# Fitting a nanobody to a helix, a loop and a strand on dihydroneopterin aldolase

The site on this dihydroneopterin aldolase from Hyphomicrobiales poses a problem of mixed chemistry. Its helices place aromatic and aliphatic side chains right beside charged ones, and nearby lie a proline-containing loop and a strand that runs out into the end of the chain. A binder has to cover the nonpolar patches without leaving charges or backbone groups stripped of water and unpaired. All the structures and binding effects described here are computed, not measured.

Target sequence: MNVTRTVIVRNLSIPISIGVHEHEKHGPQRLLVSVEAEIEPAGRADDRLDTTLDYDLICDFIRAQARQPHVELQETVARRVLDFTLGLPGVVKVMVETRKPDVFDDCDYVGSRLSAKVTK

Starting nanobody: EVQLVESGGGLVQPGGSLRLSCVGSGRTDNILFSGWYRQAPGQEPEFLARINNFDYIIYADSVKGRFTISRDLAKSTVYLQMDYLKPEDTAVYYCNAVSAEELEFAWGQGTQVTVSS

Residues are numbered sequentially along each chain, with no antibody numbering scheme. In the starting model, the nanobody's CDR1 and CDR2 meet the target's helical surface and the loop around Pro89, while CDR3 lies against the target's Val118, Thr119 and Lys120. Every edit is to the nanobody, and each trial is compared with the baseline, the best design up to that point.

## Trial 1: CDR1 positions 30 and 33

With glutamate in place of Asn30 and glutamine in place of Phe33, computed binding goes down sharply. Asn30 has no lasting contact with the target, whereas Phe33 rests on the target's Leu86 and Gly87. The variant cannot be placed with confidence. A glycine leaves room for a flat ring to approach the backbone, so losing the ring is a plausible cause, although the new negative charge could also contribute.

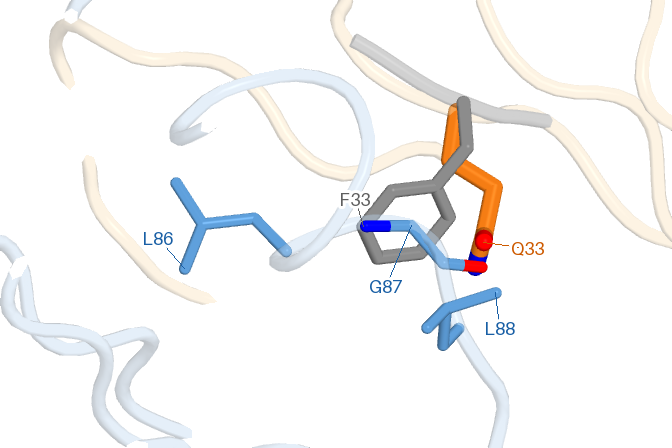
Glutamine in place of Phe33, overlaid on the baseline pose near the target's Leu86, Gly87 and Leu88, with the old side chain gray, the new one orange and target residues blue. Each close-up shows one of several predicted models, with close polar atoms joined by dashes; some don't hold up in repeat predictions, and the text doesn't count them.

## Trial 2: CDR3 positions 103 and 105

Tryptophan in place of Leu103, together with glutamine in place of Phe105, makes the nanobody far less likely to bind, by the model. Both original residues form backbone hydrogen bonds with the backbone of the target's Thr119, and Phe105 also covers its Val118 and Lys120. No reliable pose emerges. Added bulk or lost nonpolar cover could each disturb that backbone pairing.

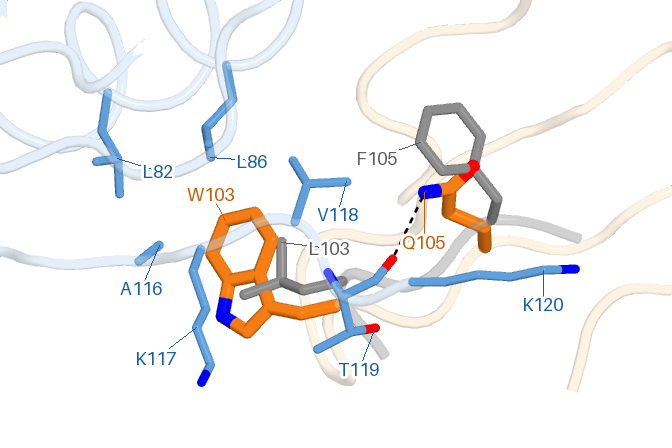
Tryptophan in place of Leu103 and glutamine in place of Phe105, with the target's Leu86 and Ala116 through Lys120.

## Trial 3: CDR2 position 53

Isoleucine in place of Asn53 brings a large fall in computed binding. The asparagine only grazes the target's Asp83, yet the variant has no dependable binding mode. Isoleucine offers a carboxylate no polar partner and may hinder its hydration. Its branched side chain may also suit this loop less well than asparagine does.

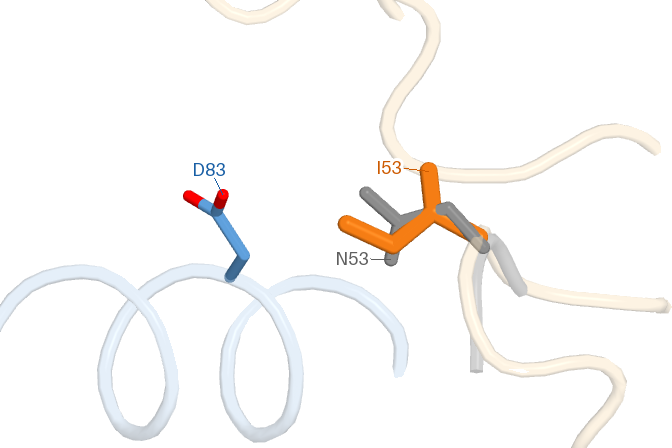
Isoleucine in place of Asn53, overlaid on the baseline pose beside the target's Asp83.

## Trial 4: CDR2 position 56

Given aspartate in place of Tyr56, the design is much less likely to bind, by the model. The tyrosine lies against the target's Phe84, and without it the placement becomes uncertain. A short, strongly hydrated carboxylate is probably a poor substitute for a ring that covers another ring.

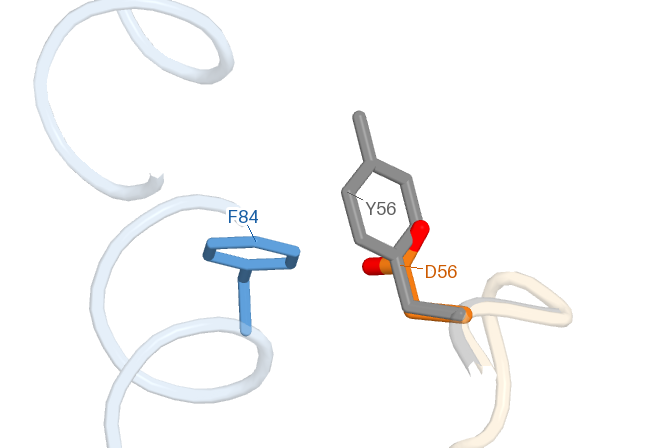
Aspartate in place of Tyr56, overlaid on the baseline pose by the target's Phe84.

## Trial 5: CDR3 position 103

Threonine in place of Leu103 sends computed binding steeply down, and the model settles on no convincing complex. The leucine's contact is its backbone hydrogen bond to the target's Thr119, which threonine could in principle make too. The contacts therefore do not explain the loss, though the side chain may help to shape CDR3.

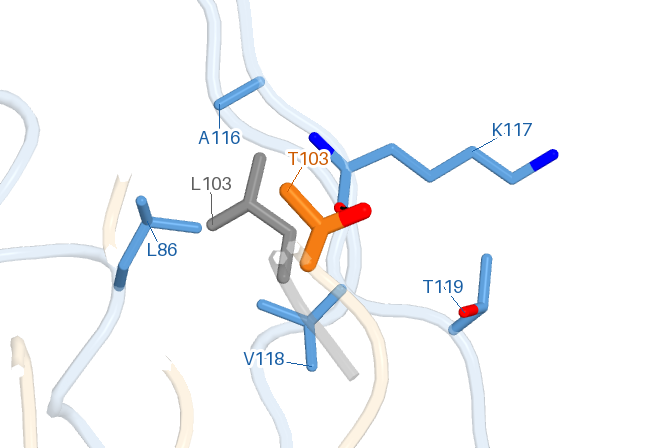
Threonine in place of Leu103, with the target's Leu86 and Ala116 through Thr119.

## Trial 6: CDR1 position 32

With glycine in place of Leu32, the model finds binding far less likely. The leucine leans on the target's Asp83, and the glycine variant has no trustworthy pose. Glycine removes that contact surface and gives the backbone more freedom, either of which might unsettle CDR1 next to Phe33.

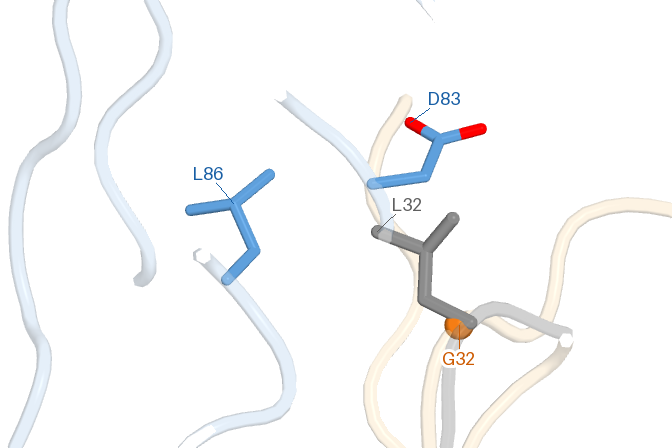
Glycine in place of Leu32, overlaid on the baseline pose near the target's Asp83 and Leu86.

## Trial 7: Positions 32 and 103

Isoleucine in place of Leu32 and valine in place of Leu103 together lower computed binding greatly. The leucines meet the target's Asp83 and Thr119 respectively, and the variant's position is unresolved. Both edits keep a hydrocarbon side chain but move its branch next to the backbone. Shape may therefore matter, though this trial cannot say at which position.

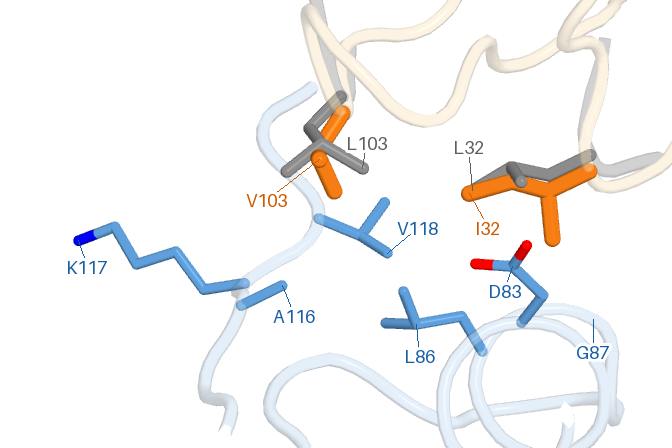
Isoleucine in place of Leu32 and valine in place of Leu103, with the target's Asp83, Leu86, Gly87 and Ala116 through Val118.

## Trial 8: CDR2 position 53

With lysine in place of Asn53, computed binding goes up. Where asparagine only brushes the target's Asp83, lysine lies against it and forms a salt bridge. Its long, flexible chain provides contact surface and delivers a positive charge to the carboxylate. Together with the isoleucine result, this suggests that the position rewards a partner for the acid.

Lys53 is carried forward. In this new baseline, the nanobody's Arg50 has a hydrogen bond to the backbone of the target's Gly87, and its Leu32 also reaches the target's Leu86.

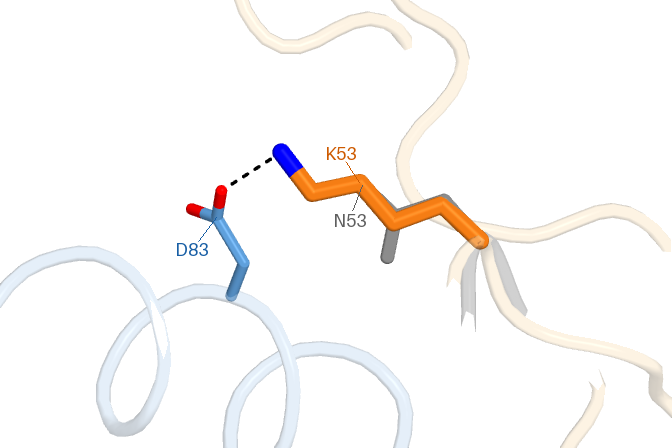
Lysine in place of Asn53, beside the target's Asp83.

## Trial 9: Positions 30 and 54

Glutamine in place of Asn30, combined with tyrosine in place of Phe54, leaves the design much less likely to bind, by the model. Asn30's faint contact with the target's Arg79 disappears. Phe54 nestles among the target's Phe61, Arg80, Asp83 and Phe84, but tyrosine keeps only the phenylalanine contacts. The pose shifts, and the nanobody's Arg50 loses its hydrogen bond to Gly87. The added hydroxyl may not fit this niche, although the edits are not tested separately.

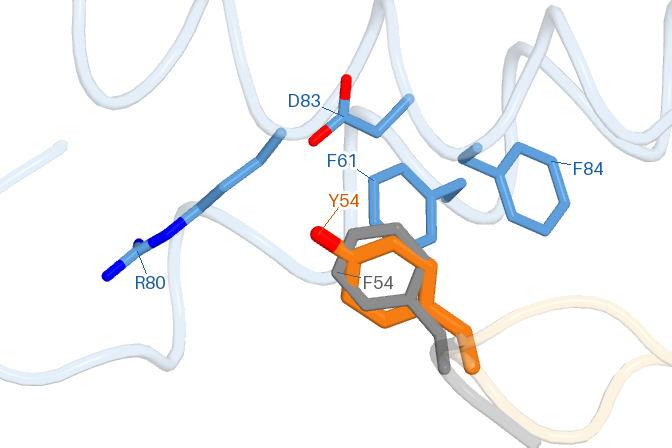
Tyrosine in place of Phe54, among the target's Phe61, Arg80, Asp83 and Phe84.

## Trial 10: Positions 33 and 54

Computed binding drops heavily with valine in place of Phe33 and leucine in place of Phe54. The model no longer locates the nanobody reliably. One ring covers the target's Leu86 and Gly87 in the baseline, and the other sits by its Phe61 and Phe84. Smaller aliphatic groups stay nonpolar but lack a ring's flat face, which could be costly at either site.

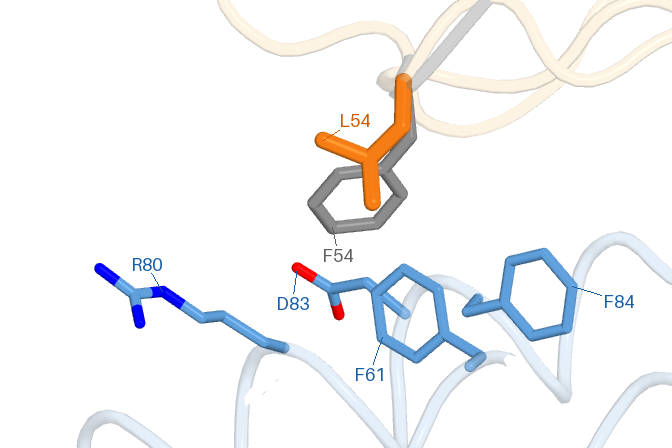
Leucine in place of Phe54, overlaid on the baseline pose among the target's Phe61, Arg80, Asp83 and Phe84.

## Trial 11: Positions 52 and 103

A variant with valine in place of Asn52 and tryptophan in place of Leu103 is far less likely to bind, by the model. Asn52 just skims the target's Phe84, Leu103 pairs with the backbone of its Thr119, and no credible pose remains after the edits. Tryptophan at 103 has now appeared in two large losses, which casts suspicion on it, but each time it has a companion edit.

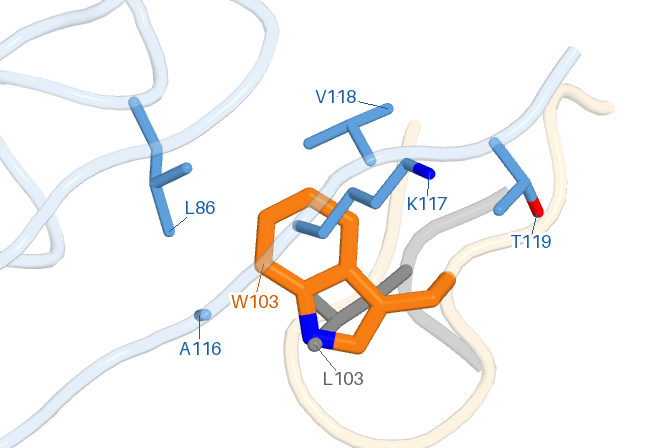
Tryptophan in place of Leu103, overlaid on the baseline pose by the target's Leu86 and Ala116 through Thr119.

## Trial 12: CDR2 position 58

Threonine in place of Ile58 cuts computed binding severely. The isoleucine sits on the target's Pro89, while the threonine ends up against its Val118 because the nanobody adopts a different pose. Threonine keeps the branching but is smaller and more polar, so it may cover the proline too poorly to hold the original arrangement.

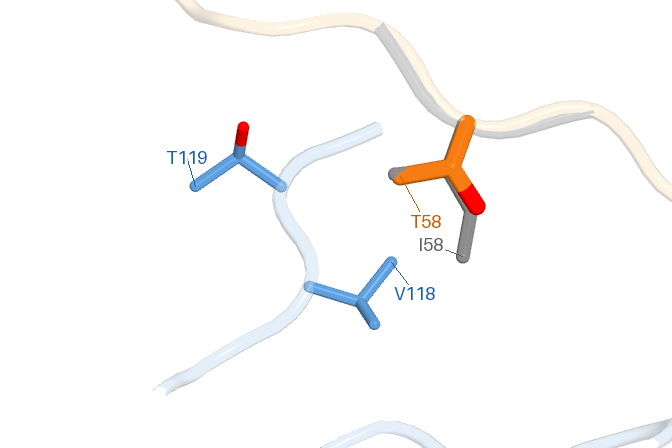
Threonine in place of Ile58 near the target's Val118 and Thr119, with the old binder overlaid on the new pose.

## Trial 13: CDR2 position 58

With leucine in place of Ile58, binding becomes much less likely, by the model. The baseline's contact with the target's Pro89 gives way to an uncertain placement. Leucine and isoleucine are isomers, so nonpolar bulk alone seems insufficient here. Where the side chain puts that bulk probably matters as well.

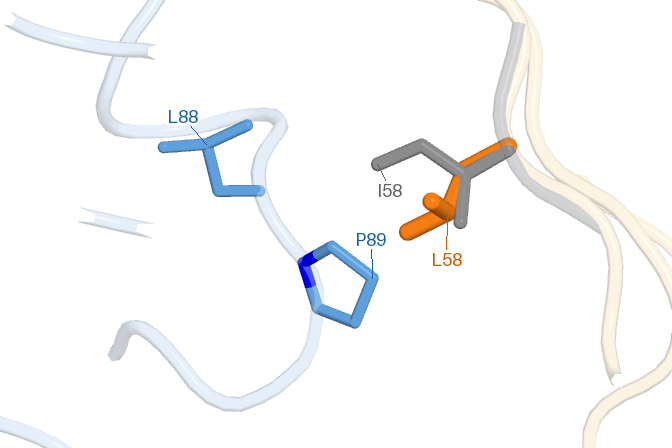
Leucine in place of Ile58, overlaid on the baseline pose by the target's Leu88 and Pro89.

## Trial 14: CDR1 positions 30 and 32

Serine in place of Asn30 and isoleucine in place of Leu32 raise computed binding. Serine gives up the marginal contact with the target's Arg79, and isoleucine stays on its Asp83 but no longer reaches Leu86. These contacts do not account for the gain, and neither edit can take sole credit. Isoleucine is tolerated at 32 in this setting, which points suspicion for trial 7 toward valine at 103. Ser30 and Ile32 join Lys53 in the baseline.

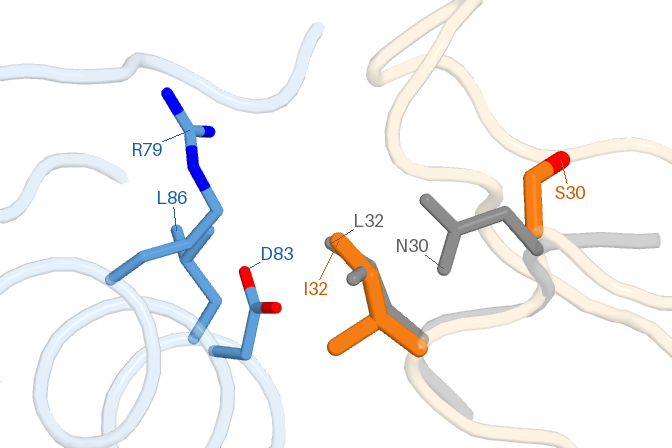
Isoleucine in place of Leu32 and serine in place of Asn30, with the target's Arg79, Asp83 and Leu86.

## Trial 15: Positions 54 and 103

Tryptophan in place of Phe54, paired with threonine in place of Leu103, drives computed binding far down. Neither the ring's fit among the target's helical residues nor the backbone bond to its Thr119 can be followed, since the pose is unreliable. An indole might crowd the space by the target's Phe61 and Phe84. However, threonine at 103 causes a large loss alone in trial 5, so this says little about tryptophan.

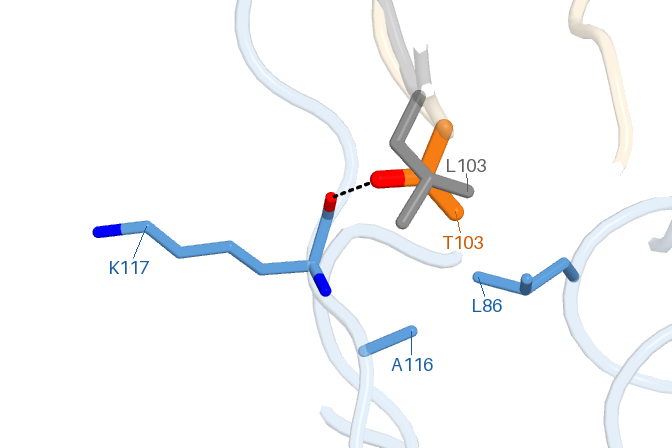
Threonine in place of Leu103, near the target's Leu86, Ala116 and Lys117.

## Trial 16: CDR1 position 33

Threonine in place of Phe33 makes the design less likely to bind, by the model. It still touches the target's Gly87 and adds a hydrogen bond to that backbone, but loses the ring's contact with Leu86. Elsewhere, the nanobody's Ile32 picks up Leu86, and its Phe47 and Arg50 reach the target's Pro89, while Arg50 loses its own bond to Gly87. One hydrogen bond is thus traded for another, and the new contacts apparently fail to make up for the ring.

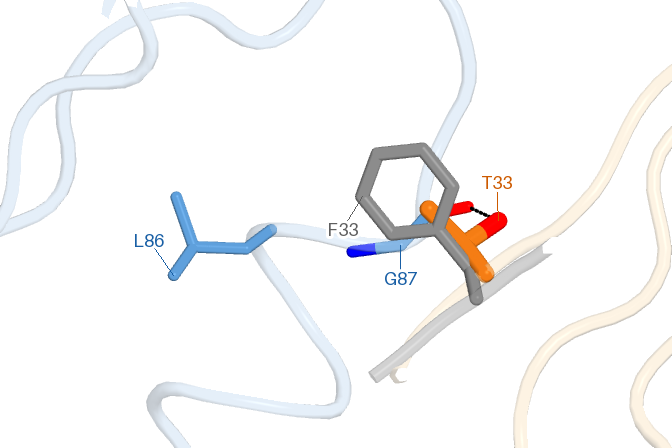
Threonine in place of Phe33, by the target's Leu86 and Gly87.

## Trial 17: Positions 50 and 104

With glutamine in place of Arg50 and tyrosine in place of Glu104, computed binding goes down a long way. Arg50 lies against the target's Gly87 and hydrogen-bonds to its backbone, whereas Glu104 only skirts the target's Val118, Thr119 and Lys120. The variant yields no secure pose. Backbone carbonyls at the end of a helix suit a positive donor, and glutamine is shorter and neutral, but the tyrosine may share the blame.

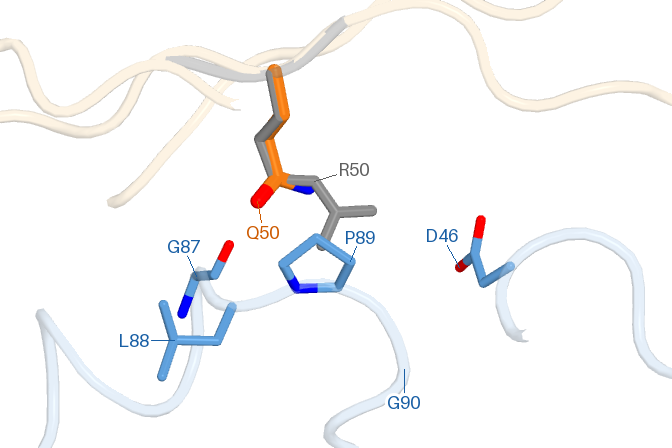
Glutamine in place of Arg50, overlaid on the baseline pose near the target's Asp46 and Gly87 through Gly90.

## Trial 18: CDR3 position 103

Valine in place of Leu103 leaves the nanobody far less likely to bind, by the model. Valine keeps the backbone bond to the target's Thr119 and adds contact with its Val118, and the nanobody's Tyr56 gains the target's Leu88. Arg50, however, loses its hydrogen bond to Gly87. The local contacts do not explain so large a drop. Leucine may set a CDR3 geometry that suits the rest of the interface, one that neither valine nor threonine reproduces.

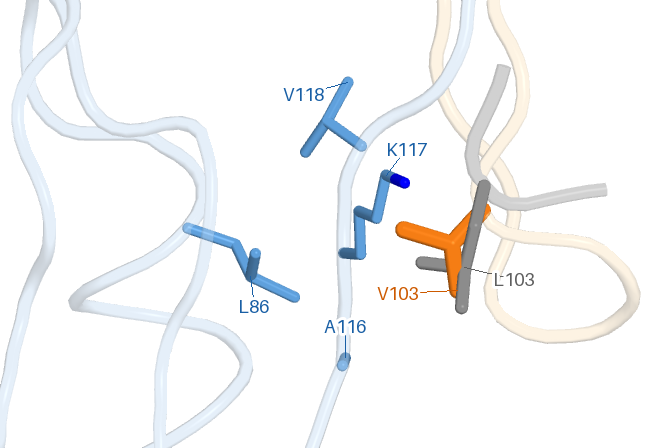
Valine in place of Leu103, with the target's Leu86, Ala116, Lys117 and Val118.

## Trial 19: Positions 58 and 100

With tyrosine in place of Ile58 and serine in place of Ala100, the design is more likely to bind, by the model. Tyrosine keeps the contact with the target's Pro89 and extends it to Leu88. The nanobody's Ile32 also regains the target's Leu86, and its framework Phe47 meets Pro89. Position 100, in CDR3, has no persistent target contact before or after.

Aromatic rings fit well against proline, and a broad ring may supply coverage that threonine and leucine cannot. That makes tyrosine the likelier contributor, though an indirect effect of serine is not excluded. Both edits are kept.

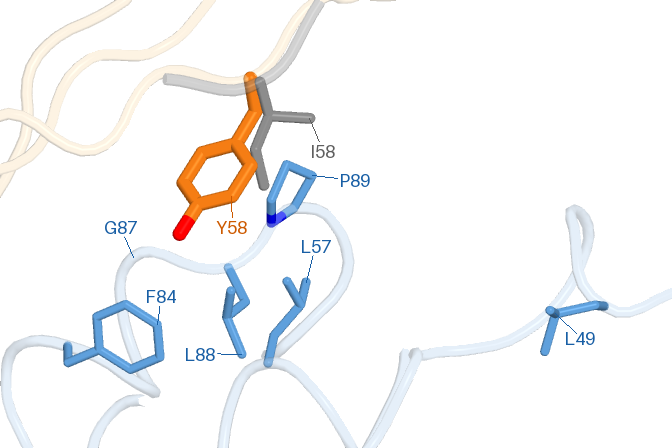
Tyrosine in place of Ile58, with the target's Leu49, Leu57, Phe84, Gly87, Leu88 and Pro89.

## What the predictions favor at this site

The best design comes from trial 19 and differs from the start by Ser30, Ile32, Lys53, Tyr58 and Ser100. Its computed binding is far higher than the starting design's, and its interface is predicted with confidence.

Final nanobody: EVQLVESGGGLVQPGGSLRLSCVGSGRTDSIIFSGWYRQAPGQEPEFLARINKFDYIYYADSVKGRFTISRDLAKSTVYLQMDYLKPEDTAVYYCNAVSSEELEFAWGQGTQVTVSS

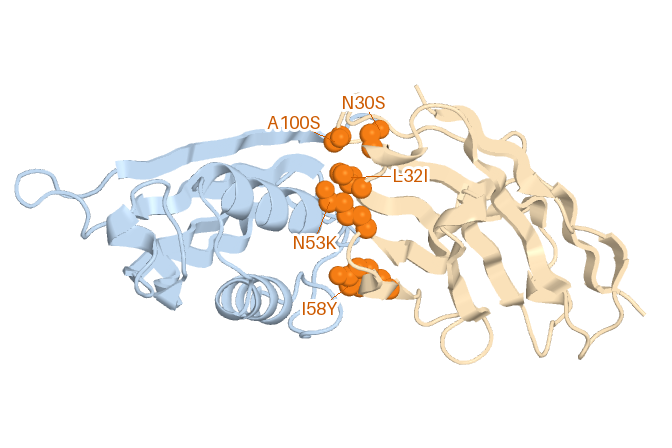
The whole final complex, with the target pale blue, the nanobody pale orange and the side chains that differ from the start as orange spheres.

On the target's helices, the predictions favor rings over the nonpolar surface and a positive charge beside the acid. The nanobody's Phe54 and Tyr56 cover the target's Phe61 and Phe84, its Lys53 pairs with Asp83, and its Ile32 spans Asp83 and Leu86. Where the helix ends, they favor the nanobody's Phe33 over Leu86 and Gly87, with its Arg50 bonding to the glycine backbone. That bond is missing from several variants with lower computed binding.

The target's Leu88 and Pro89 appear to suit broad aromatic cover, supplied by the nanobody's Tyr58 with help from Phe47. At the target's chain end, the favored arrangement has the nanobody's Val98 and Phe105 on Val118, and the backbones of its Leu103 and Phe105 paired with Thr119. Leucine is best kept at 103, since every variant that replaces it fares much worse in the model.

The predictions argue against swapping the nanobody's contact rings for small or polar groups, and against isoleucine at its position 53, glycine at 32, and threonine or leucine at 58. The nanobody's framework Asp61 remains close to the target's Asp50, a possible repulsion that no trial tests. Above all, the model favors a close match of shape, and even a chemically conservative edit can cost much of the predicted binding.